Client: How does an antibody grip a site where greasy side chains, an exposed strand and charged groups lie side by side? The target is a mobilization protein from Bacteroides.

Target sequence: MIVEGVTFNEERVRNMKKRDFINTHKNVFFLDRPPEEREKTLSSIYDDIASSGAARQKKDDCIL

Starting antibody Fv: VH: QVQLVQSGAEVKKPGASVKVSCKASGFILRYSLIHWVRQAPGQRLEWMGWILIQVETFIYDAKFQGRVTITRDTSASTAYMELSSLRSEDTAVYYCARLNLDTHEPDVWGQGTLVTVSS VL: DIVMTQSPDSLAVSLGERATINCKSSQSILYPEKGKYLLAWYQQKPGQPPKLLIYWASDRFSGVPDRFSGSGSGTDFTLTISSLQAEDVAVYYCKQGSLPSTFGGGTKVEIK

Predicted starting complex, target first:
């Protein structure tokens, strides 16, 4: 997943707790905006990665 | 002591690739963010990209997009920068550097790796 | 990309005299959270990697002598060496810390 030029490894992000993902990224990426907005951006990125992984996995599990 | 030790000088022909290694000692690479920066002879420093090692989150300067790949091997405590389709203007000293989270600036630099591209 | 413009390209200063180096950013580099600028100064001697002097425009890095000071706001920044020493002969670079990061063209400081 690429957001504003930053490439995220989706598999590694899915293997993190959401809080840990936000805390590892919030002080180094998206520094052009206030902390609250950075956290919202990172939270949205995490949720998008997590939901796309869950949908992909459920699709594979439903193969009869 | 905290240090970054880079691989030795390389001589390449145009069109080739080069892969520079950057080995960490005295700190845990896994928890680091590594910059890659180059400097052509007599020229300014030029930021190439960086990688947040643990999670493999990265960004490249648009100038190098499509030619640069920044990777790591955490078990070897080593980061890598590979530059493909080399040209004579890629002749430079290549540096890796560790971000200091308190200052938001690189505070530990590798010794540099001279890459010479000549026909 | 944010262009960083340094001036002068070189300057010669007598030992013990003040050296002043200017840096201008093509747009704001304000870090909104702290109200500080993502502006750093580096010293580089021949055959060596750059060495951090100043961060957030005015904060001295650990171990940097107090004769080095940074100032400025908006888009205009200054590195001052209040009393030049022989070991200060080097090239000095400003750098903005947004992504992508960019460096100034450098200022070569020499003894008179």
């Amino acid at each position: 997943m690429i957001v504003e030029g930053v490439t995220f490894n989706e598999e590694r992000v899915r293997n993190m707790k959401k809080r840990d993902f936000i805390n590892t990224h919030k002080n180094v990426f998206f520094l052009d905006r206030p902390p609250e907005e950075r956290e919202k951006t990172l939270s949205s990125i995490y949720d998008d990665i997590a939901s796309s992984g869950a949908a992909r996995q459920k699709k594979d599990d439903c193969i009869l | 002591q905290v240090q970054l030790v880079q691989s030795g000088a390389e001589v390449k022909k145009p069109g080739a690739s080069v892969k520079v290694s950057c080995k960490a000692s005295g700190f845990i690479l896994r928890y680091s963010l590594i910059h890659w920066v180059r400097q052509a002879p007599g020229q300014r420093l030029e930021w190439m990209g960086w990688i947040l090692i643990q999670v493999e989150t990265f960004i490249y300067d648009a100038k190098f997009q499509g030619r640069v790949t920044i990777t790591r091997d955490t078990s070897a405590s080593t980061a890598y920068m590979e530059l493909s389709s080399l040209r004579s203007e890629d002749t430079a000293v290549y540096y890796c550097a560790r971000l200091n989270l308190d200052t938001h600036e690189p505070d530990v630099w590798g010794q540099g790796t001279l890459v010479t591209v000549s026909s | 990309d944010i262009v960083m413009t340094q001036s002068p390209d070189s300057l010669a200063v007598s030992l013990g005299e003040r050296a002043t180096i200017n840096c201008k950013s093509s747009q704001s580099i304000l870090y909104p959270e702290k109200g500080k600028y993502l502006l750093a100064w580096y010293q580089q001697k021949p055959g060596q990697p750059p060495k951090l002097l100043i961060y957030w425009a005015s904060d001295r890095f650990s171990g940097v002598p107090d004769r080095f000071s940074g100032s400025g706001s908006g888009t205009d920044f200054t590195l001052t060496i209040s009393s030049l020493q022989a070991e200060d002969v080097a090239v000095y670079y400003c750098k903005q810390g947004s992504l992508p990061s960019t460096f100034g063209g450098g200022t070569k400081v020499e003894i008179k």

Consultant: It has to cover the nonpolar patches while leaving polar groups with partners. Here CDR-H2 lies along the strand at T7 and against H25 and F29, while CDR-L1 reaches L31 and R38. Target residues have no prefix; H: and L: mark the heavy and light chains, each numbered sequentially. All structures and substitution effects here come from computer prediction, not measurement. Each candidate is built on and compared with the incumbent, the best design so far.

Client: Take H:V55→E with L:P32→T. The valine rests on M16 and H25, the proline on D32 and R33.

Consultant: The pair is predicted to be neutral, so the incumbent stays. Glutamate keeps valine's contacts, perhaps through its carbon stem. Threonine finds no steady partner, and H:E56 loses its salt bridge to R12, at no apparent net cost.

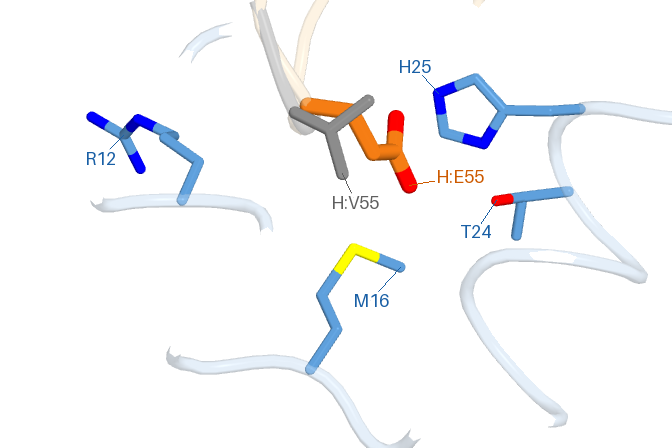
H:V55→E near R12, M16, T24 and H25, with the old side chain gray, the new one orange and target residues blue. Dashes in these pictures mark polar contacts in a single prediction; some don't hold up in repeat predictions, and the text doesn't count them.

Client: What about H:F58→S? That residue packs against T7 and shares a backbone hydrogen bond with it.

Consultant: The predicted effect is negative. The hydrogen bond survives but the packing goes, suggesting that the ring adds something the backbone cannot.

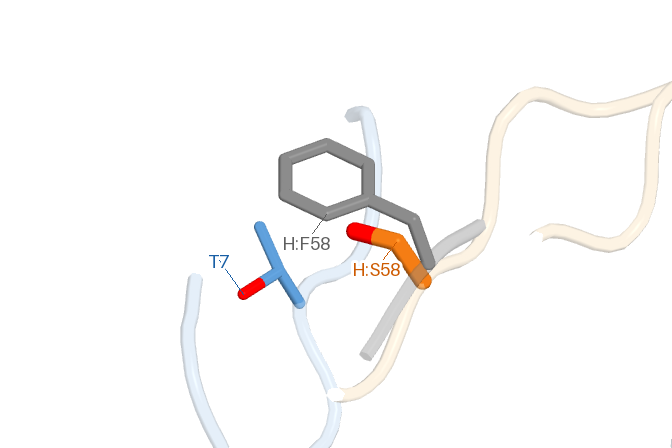
H:F58→S beside T7.

Client: Now H:H104→N, L:Y31→D and L:P32→V. The histidine bonds to N27's backbone, it and the tyrosine touch target L31, and the proline meets D32 and R33.

Consultant: This candidate comes out behind in the prediction. Aspartate gains a salt bridge to R38, but asparagine and valine only graze the target. Lost cover over target L31 may outweigh the new charge pair, though no single substitution can be blamed.

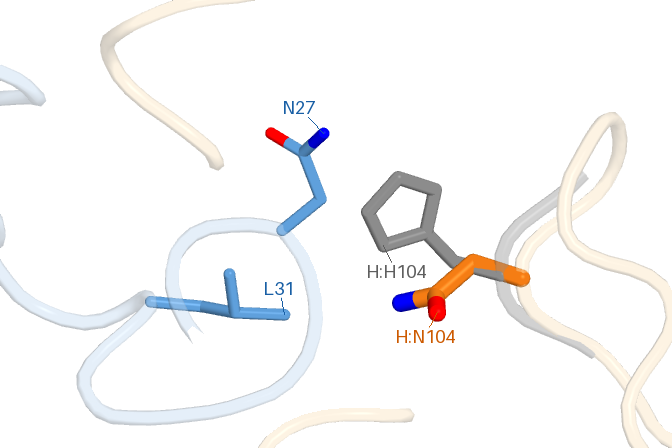
H:H104→N with N27 and L31.

Client: And H:L52→F, where leucine lies against H25 and F29?

Consultant: It is predicted to be severely damaging. The ring contacts T24 and H25, while F29 is picked up by H:I59. Phenylalanine probably fits poorly where leucine sat.

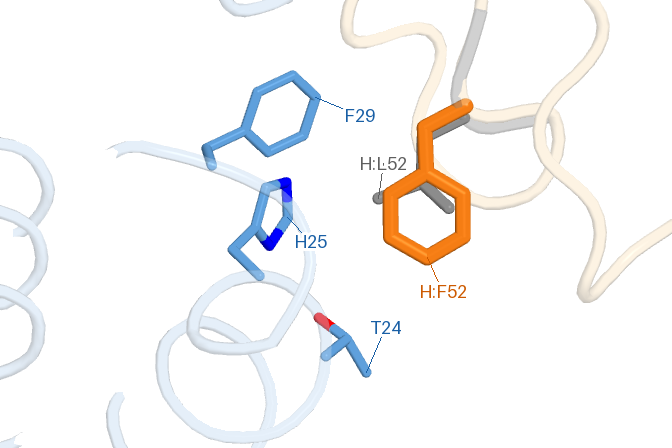
H:L52→F among T24, H25 and F29.

Client: H:T57 nestles among F8, H25 and F29, hydrogen bonding to H25. Suppose H:T57→L comes with L:P32→Y, at the proline next to D32 and R33.

Consultant: That is computed to be highly unfavorable. No reliable binding arrangement emerges, so contacts cannot explain it. Leucine lacks threonine's hydroxyl, but the tyrosine could also be responsible.

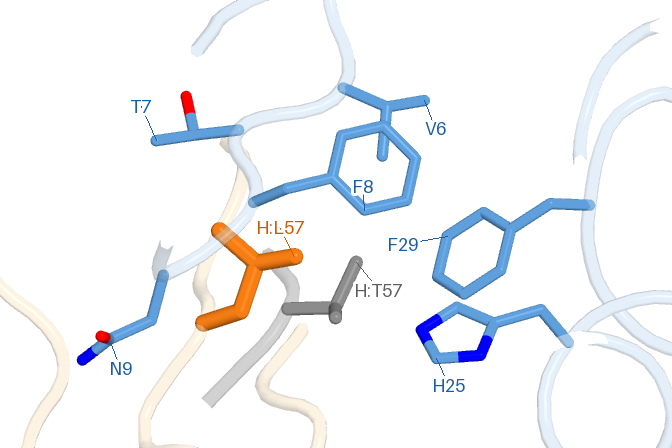
H:T57→L, with the variant laid onto the earlier pose, near F8, H25 and F29.

Client: How about polar H:T57→N in that same spot, plus L:E33→Y? The glutamate touches P35 and pairs with R38.

Consultant: The predicted effect is strongly negative, again without a trustworthy pose. Asparagine may lack threonine's shape, and tyrosine cannot form the salt bridge; their shares are unknown.

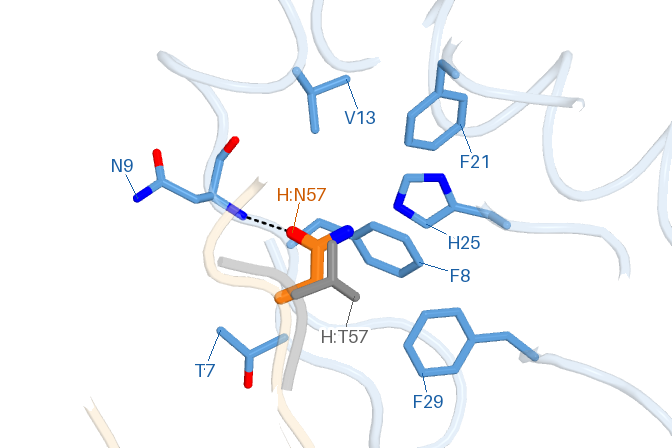
H:T57→N near F8, H25 and F29.

Client: Consider H:L33→P and H:L52→V. The first leucine covers V28, the second H25 and F29.

Consultant: Together they are predicted to be highly deleterious, and the placement becomes uncertain. Both shorten the reach toward this patch, and proline might also distort the backbone.

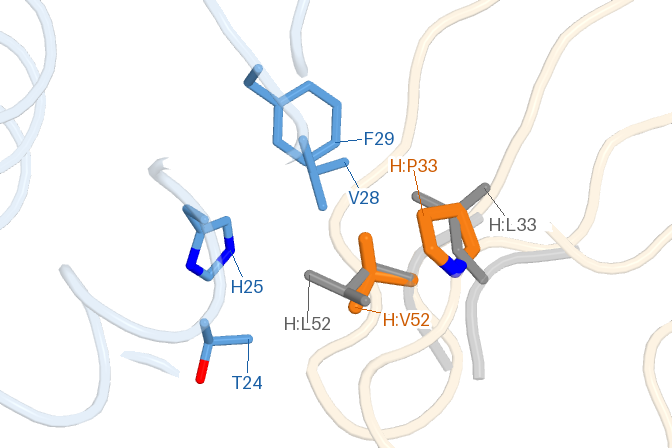
H:L52→V and H:L33→P with T24, H25, V28 and F29.

Client: What does H:E56→H do? The glutamate has a hydrogen bond to N9 and a salt bridge to R12.

Consultant: It falls behind in the prediction. Histidine only brushes T7, N9 and R12, so a flexible carboxylate seems better suited to these hydrogen-bond donors.

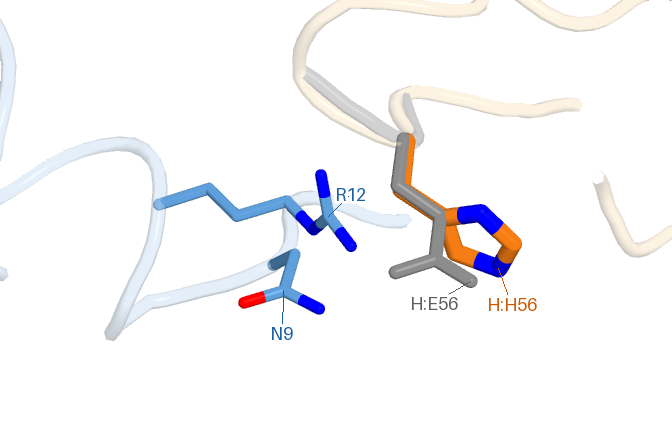
H:E56→H beside N9 and R12.

Client: Take H:H104→N and L:P32→V again, now with L:S98→L. The histidine meets N27 and target L31, the proline D32 and R33; the serine has no stable contact.

Consultant: This set is predicted to be beneficial, and all three enter the incumbent. The new leucine packs on target L31 and D32. Valine lies along D32 to P34 and makes a backbone hydrogen bond with target L31, which L:L38 now touches too. Asparagine makes little contact. Set against the earlier trio, the difference lies in adding leucine, keeping L:Y31, or both; either would help bury target L31.

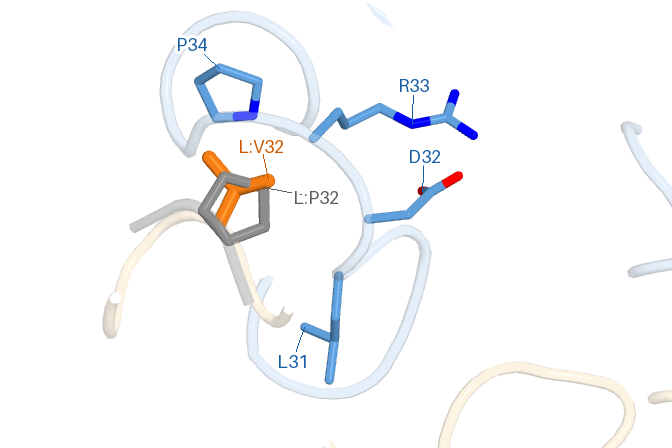
L:P32→V along L31, D32, R33 and P34.

Client: Next come H:L52→Q, H:T57→I and L:L30→R. H:L52 now sits on T24 and H25, the threonine still bonds to H25, and L:L30 skims target L31 and D32.

Consultant: The candidate comes out far behind in the prediction. Isoleucine keeps the aromatic neighbors and adds V13 but loses the hydrogen bond, while glutamine and arginine hardly engage. A weakened hold on H25 is a plausible cause.

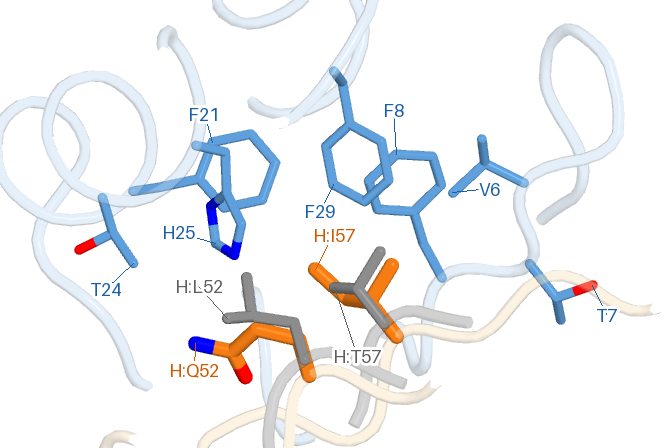
H:T57→I and H:L52→Q near F8, T24, H25 and F29.

Client: And L:L98→F, replacing the leucine on target L31 and D32?

Consultant: It is predicted to be tolerated, with no gain, so leucine stays. The ring covers the same residues, although L:V32 loses its hydrogen bond and some packing. Either hydrophobic shape seems to serve.

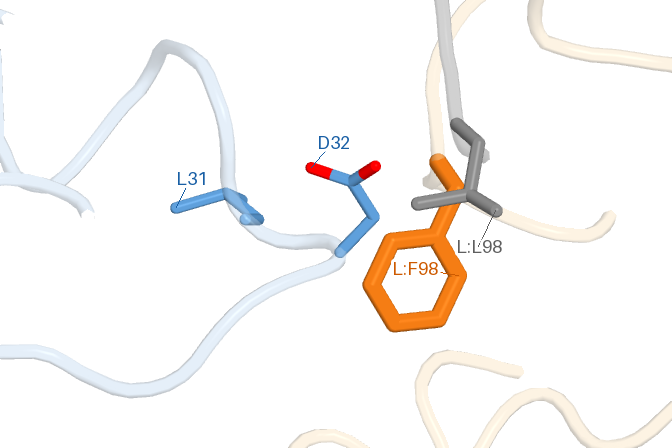
L:L98→F against L31 and D32.

Client: What if H:L52→G removes the side chain resting on T24 and H25?

Consultant: A large negative effect is predicted. Glycine holds no contact and the pose shifts: H:L33 leaves V28, H:E56 leaves N9 and H:T57 leaves F8, despite new contacts elsewhere. Since phenylalanine also fares badly, leucine's particular size probably seats this loop.

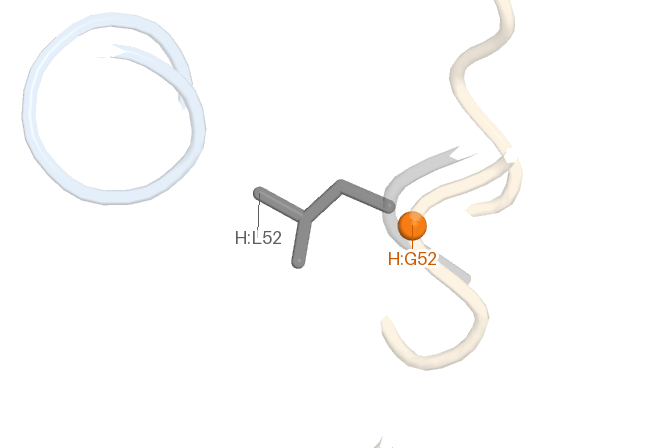
H:L52→G, with the old binder laid onto the new pose and no target residue close enough to draw.

Client: L:Y31 packs against target L31. How does L:Y31→L fare?

Consultant: It comes out ahead in the prediction and joins the incumbent. Leucine keeps that contact, while L:V32 gives up its hydrogen bond and its packing on D32 and R33. The contacts don't explain the gain, though two leucines may simply fit together better.

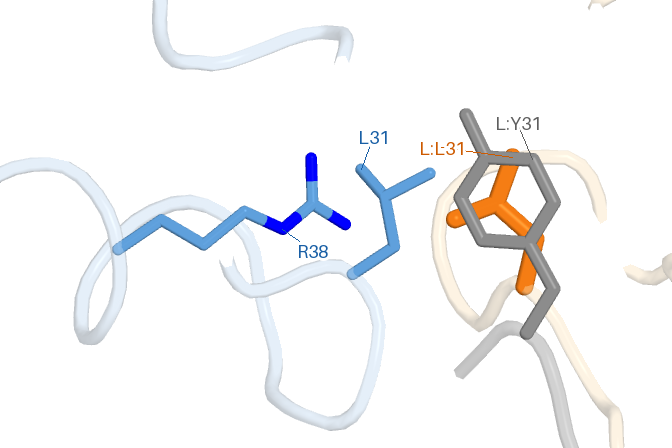
L:Y31→L near target L31 and R38.

Client: Then H:L99→H with H:L101→F, two CDR-H3 leucines that scarcely reach V28?

Consultant: The pair is computed to be favorable, and both are carried forward. Phenylalanine now packs on V28, while histidine remains marginal. Extra burial of V28 is the likely reason, but neither substitution is tested alone.

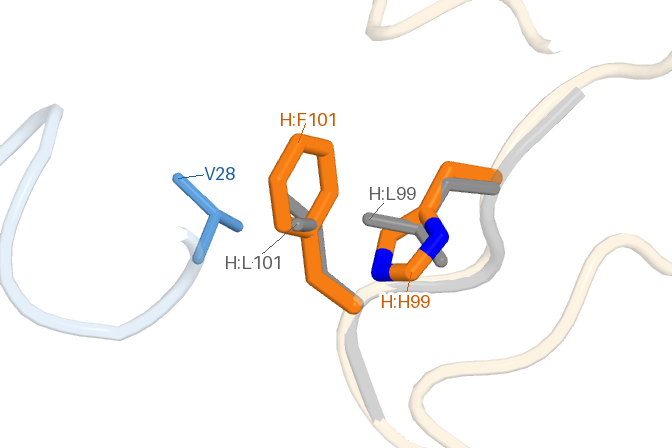
H:L101→F and H:L99→H around V28.

Client: What about H:F58→L and L:L31→A, which replace the side chains on T7 and target L31 respectively?

Consultant: They are predicted to be deleterious. The backbone bond to T7 persists without the packing, as with serine, and alanine hardly reaches target L31. L:V32 regains its hydrogen bond, but that apparently cannot offset the lost cover.

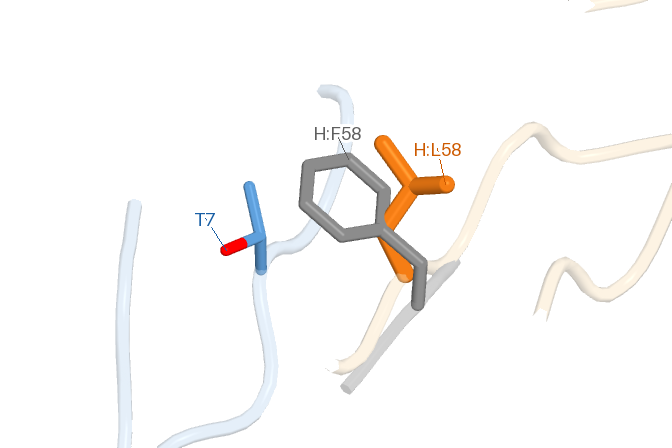
H:F58→L next to T7.

Client: Suppose H:L33→W and H:Q54→Y. The leucine sits on V28, and the glutamine just grazes R12.

Consultant: This is computed to be very unfavorable. Tryptophan spans H25, V28 and F29, but H:L52 and H:V55 both lose H25, and tyrosine remains peripheral. The bulky ring may crowd out its neighbors, although tyrosine's part is unresolved.

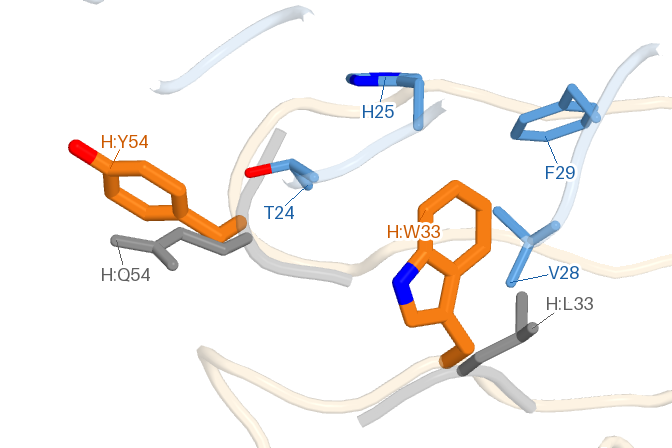
H:L33→W and H:Q54→Y with T24, H25, V28 and F29.

Client: How does H:F101→Y affect the ring on V28?

Consultant: The predicted effect is negligible, and phenylalanine is retained. Tyrosine packs there too, suggesting that its hydroxyl neither helps nor hinders.

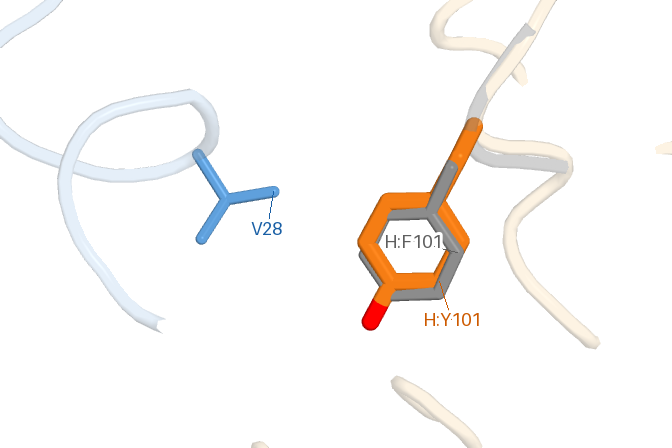
H:F101→Y against V28.

Client: And L:P100→T, at a proline with no lasting target contact?

Consultant: That is predicted to be neutral, leaving the incumbent in place. Threonine also stays clear of the target. Nearby contacts reshuffle, with L:L99 trading F29 for F30, to no evident benefit.

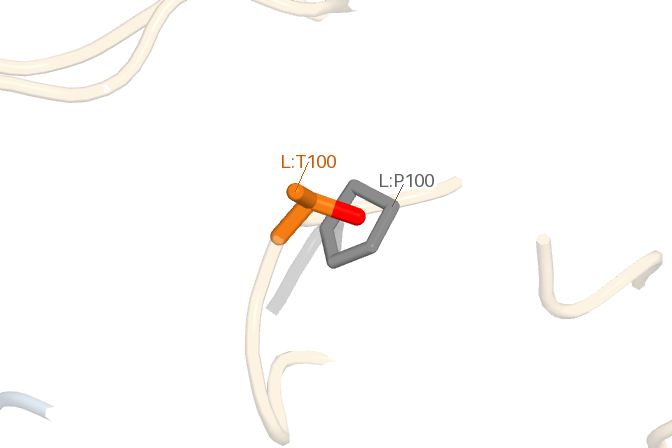
L:P100→T, with no target residue close enough to draw.

Client: Which design is best overall?

Consultant: The one carrying H:L99→H, H:L101→F, H:H104→N, L:Y31→L, L:P32→V and L:S98→L. It comes out far ahead of the start in the prediction, with a confidently modelled interface.

Final sequence: VH: QVQLVQSGAEVKKPGASVKVSCKASGFILRYSLIHWVRQAPGQRLEWMGWILIQVETFIYDAKFQGRVTITRDTSASTAYMELSSLRSEDTAVYYCARHNFDTNEPDVWGQGTLVTVSS VL: DIVMTQSPDSLAVSLGERATINCKSSQSILLVEKGKYLLAWYQQKPGQPPKLLIYWASDRFSGVPDRFSGSGSGTDFTLTISSLQAEDVAVYYCKQGLLPSTFGGGTKVEIK

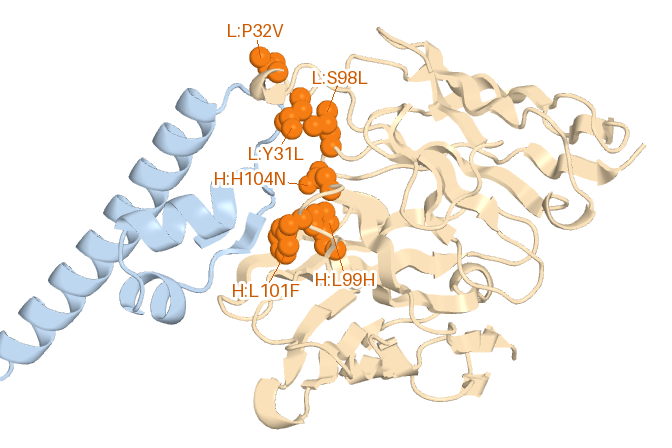
The final complex, with the target pale blue, the binder pale orange and side chains that differ from the start as orange spheres.

Client: So what does this target want from a binder?

Consultant: The predictions favor a closely fitted CDR-H2: leucine at H:52 against H25, glutamate at H:56 bonding to N9, and phenylalanine at H:58 packing on T7 beside the backbone bond. They also favor keeping H:T57, with its hydroxyl amid F8, H25 and F29, and H:L33 on V28, though those two are only ever changed alongside other substitutions.

Around that core they favor nonpolar cover: H:W50 and a phenylalanine or tyrosine at H:101 over V28, and leucine at L:31 with leucine or phenylalanine at L:98 over target L31. L:E33 keeps its salt bridge to R38 at the rim. They argue against resizing H:52, crowding H25, or trading the packing on T7 and target L31 for small or charged side chains.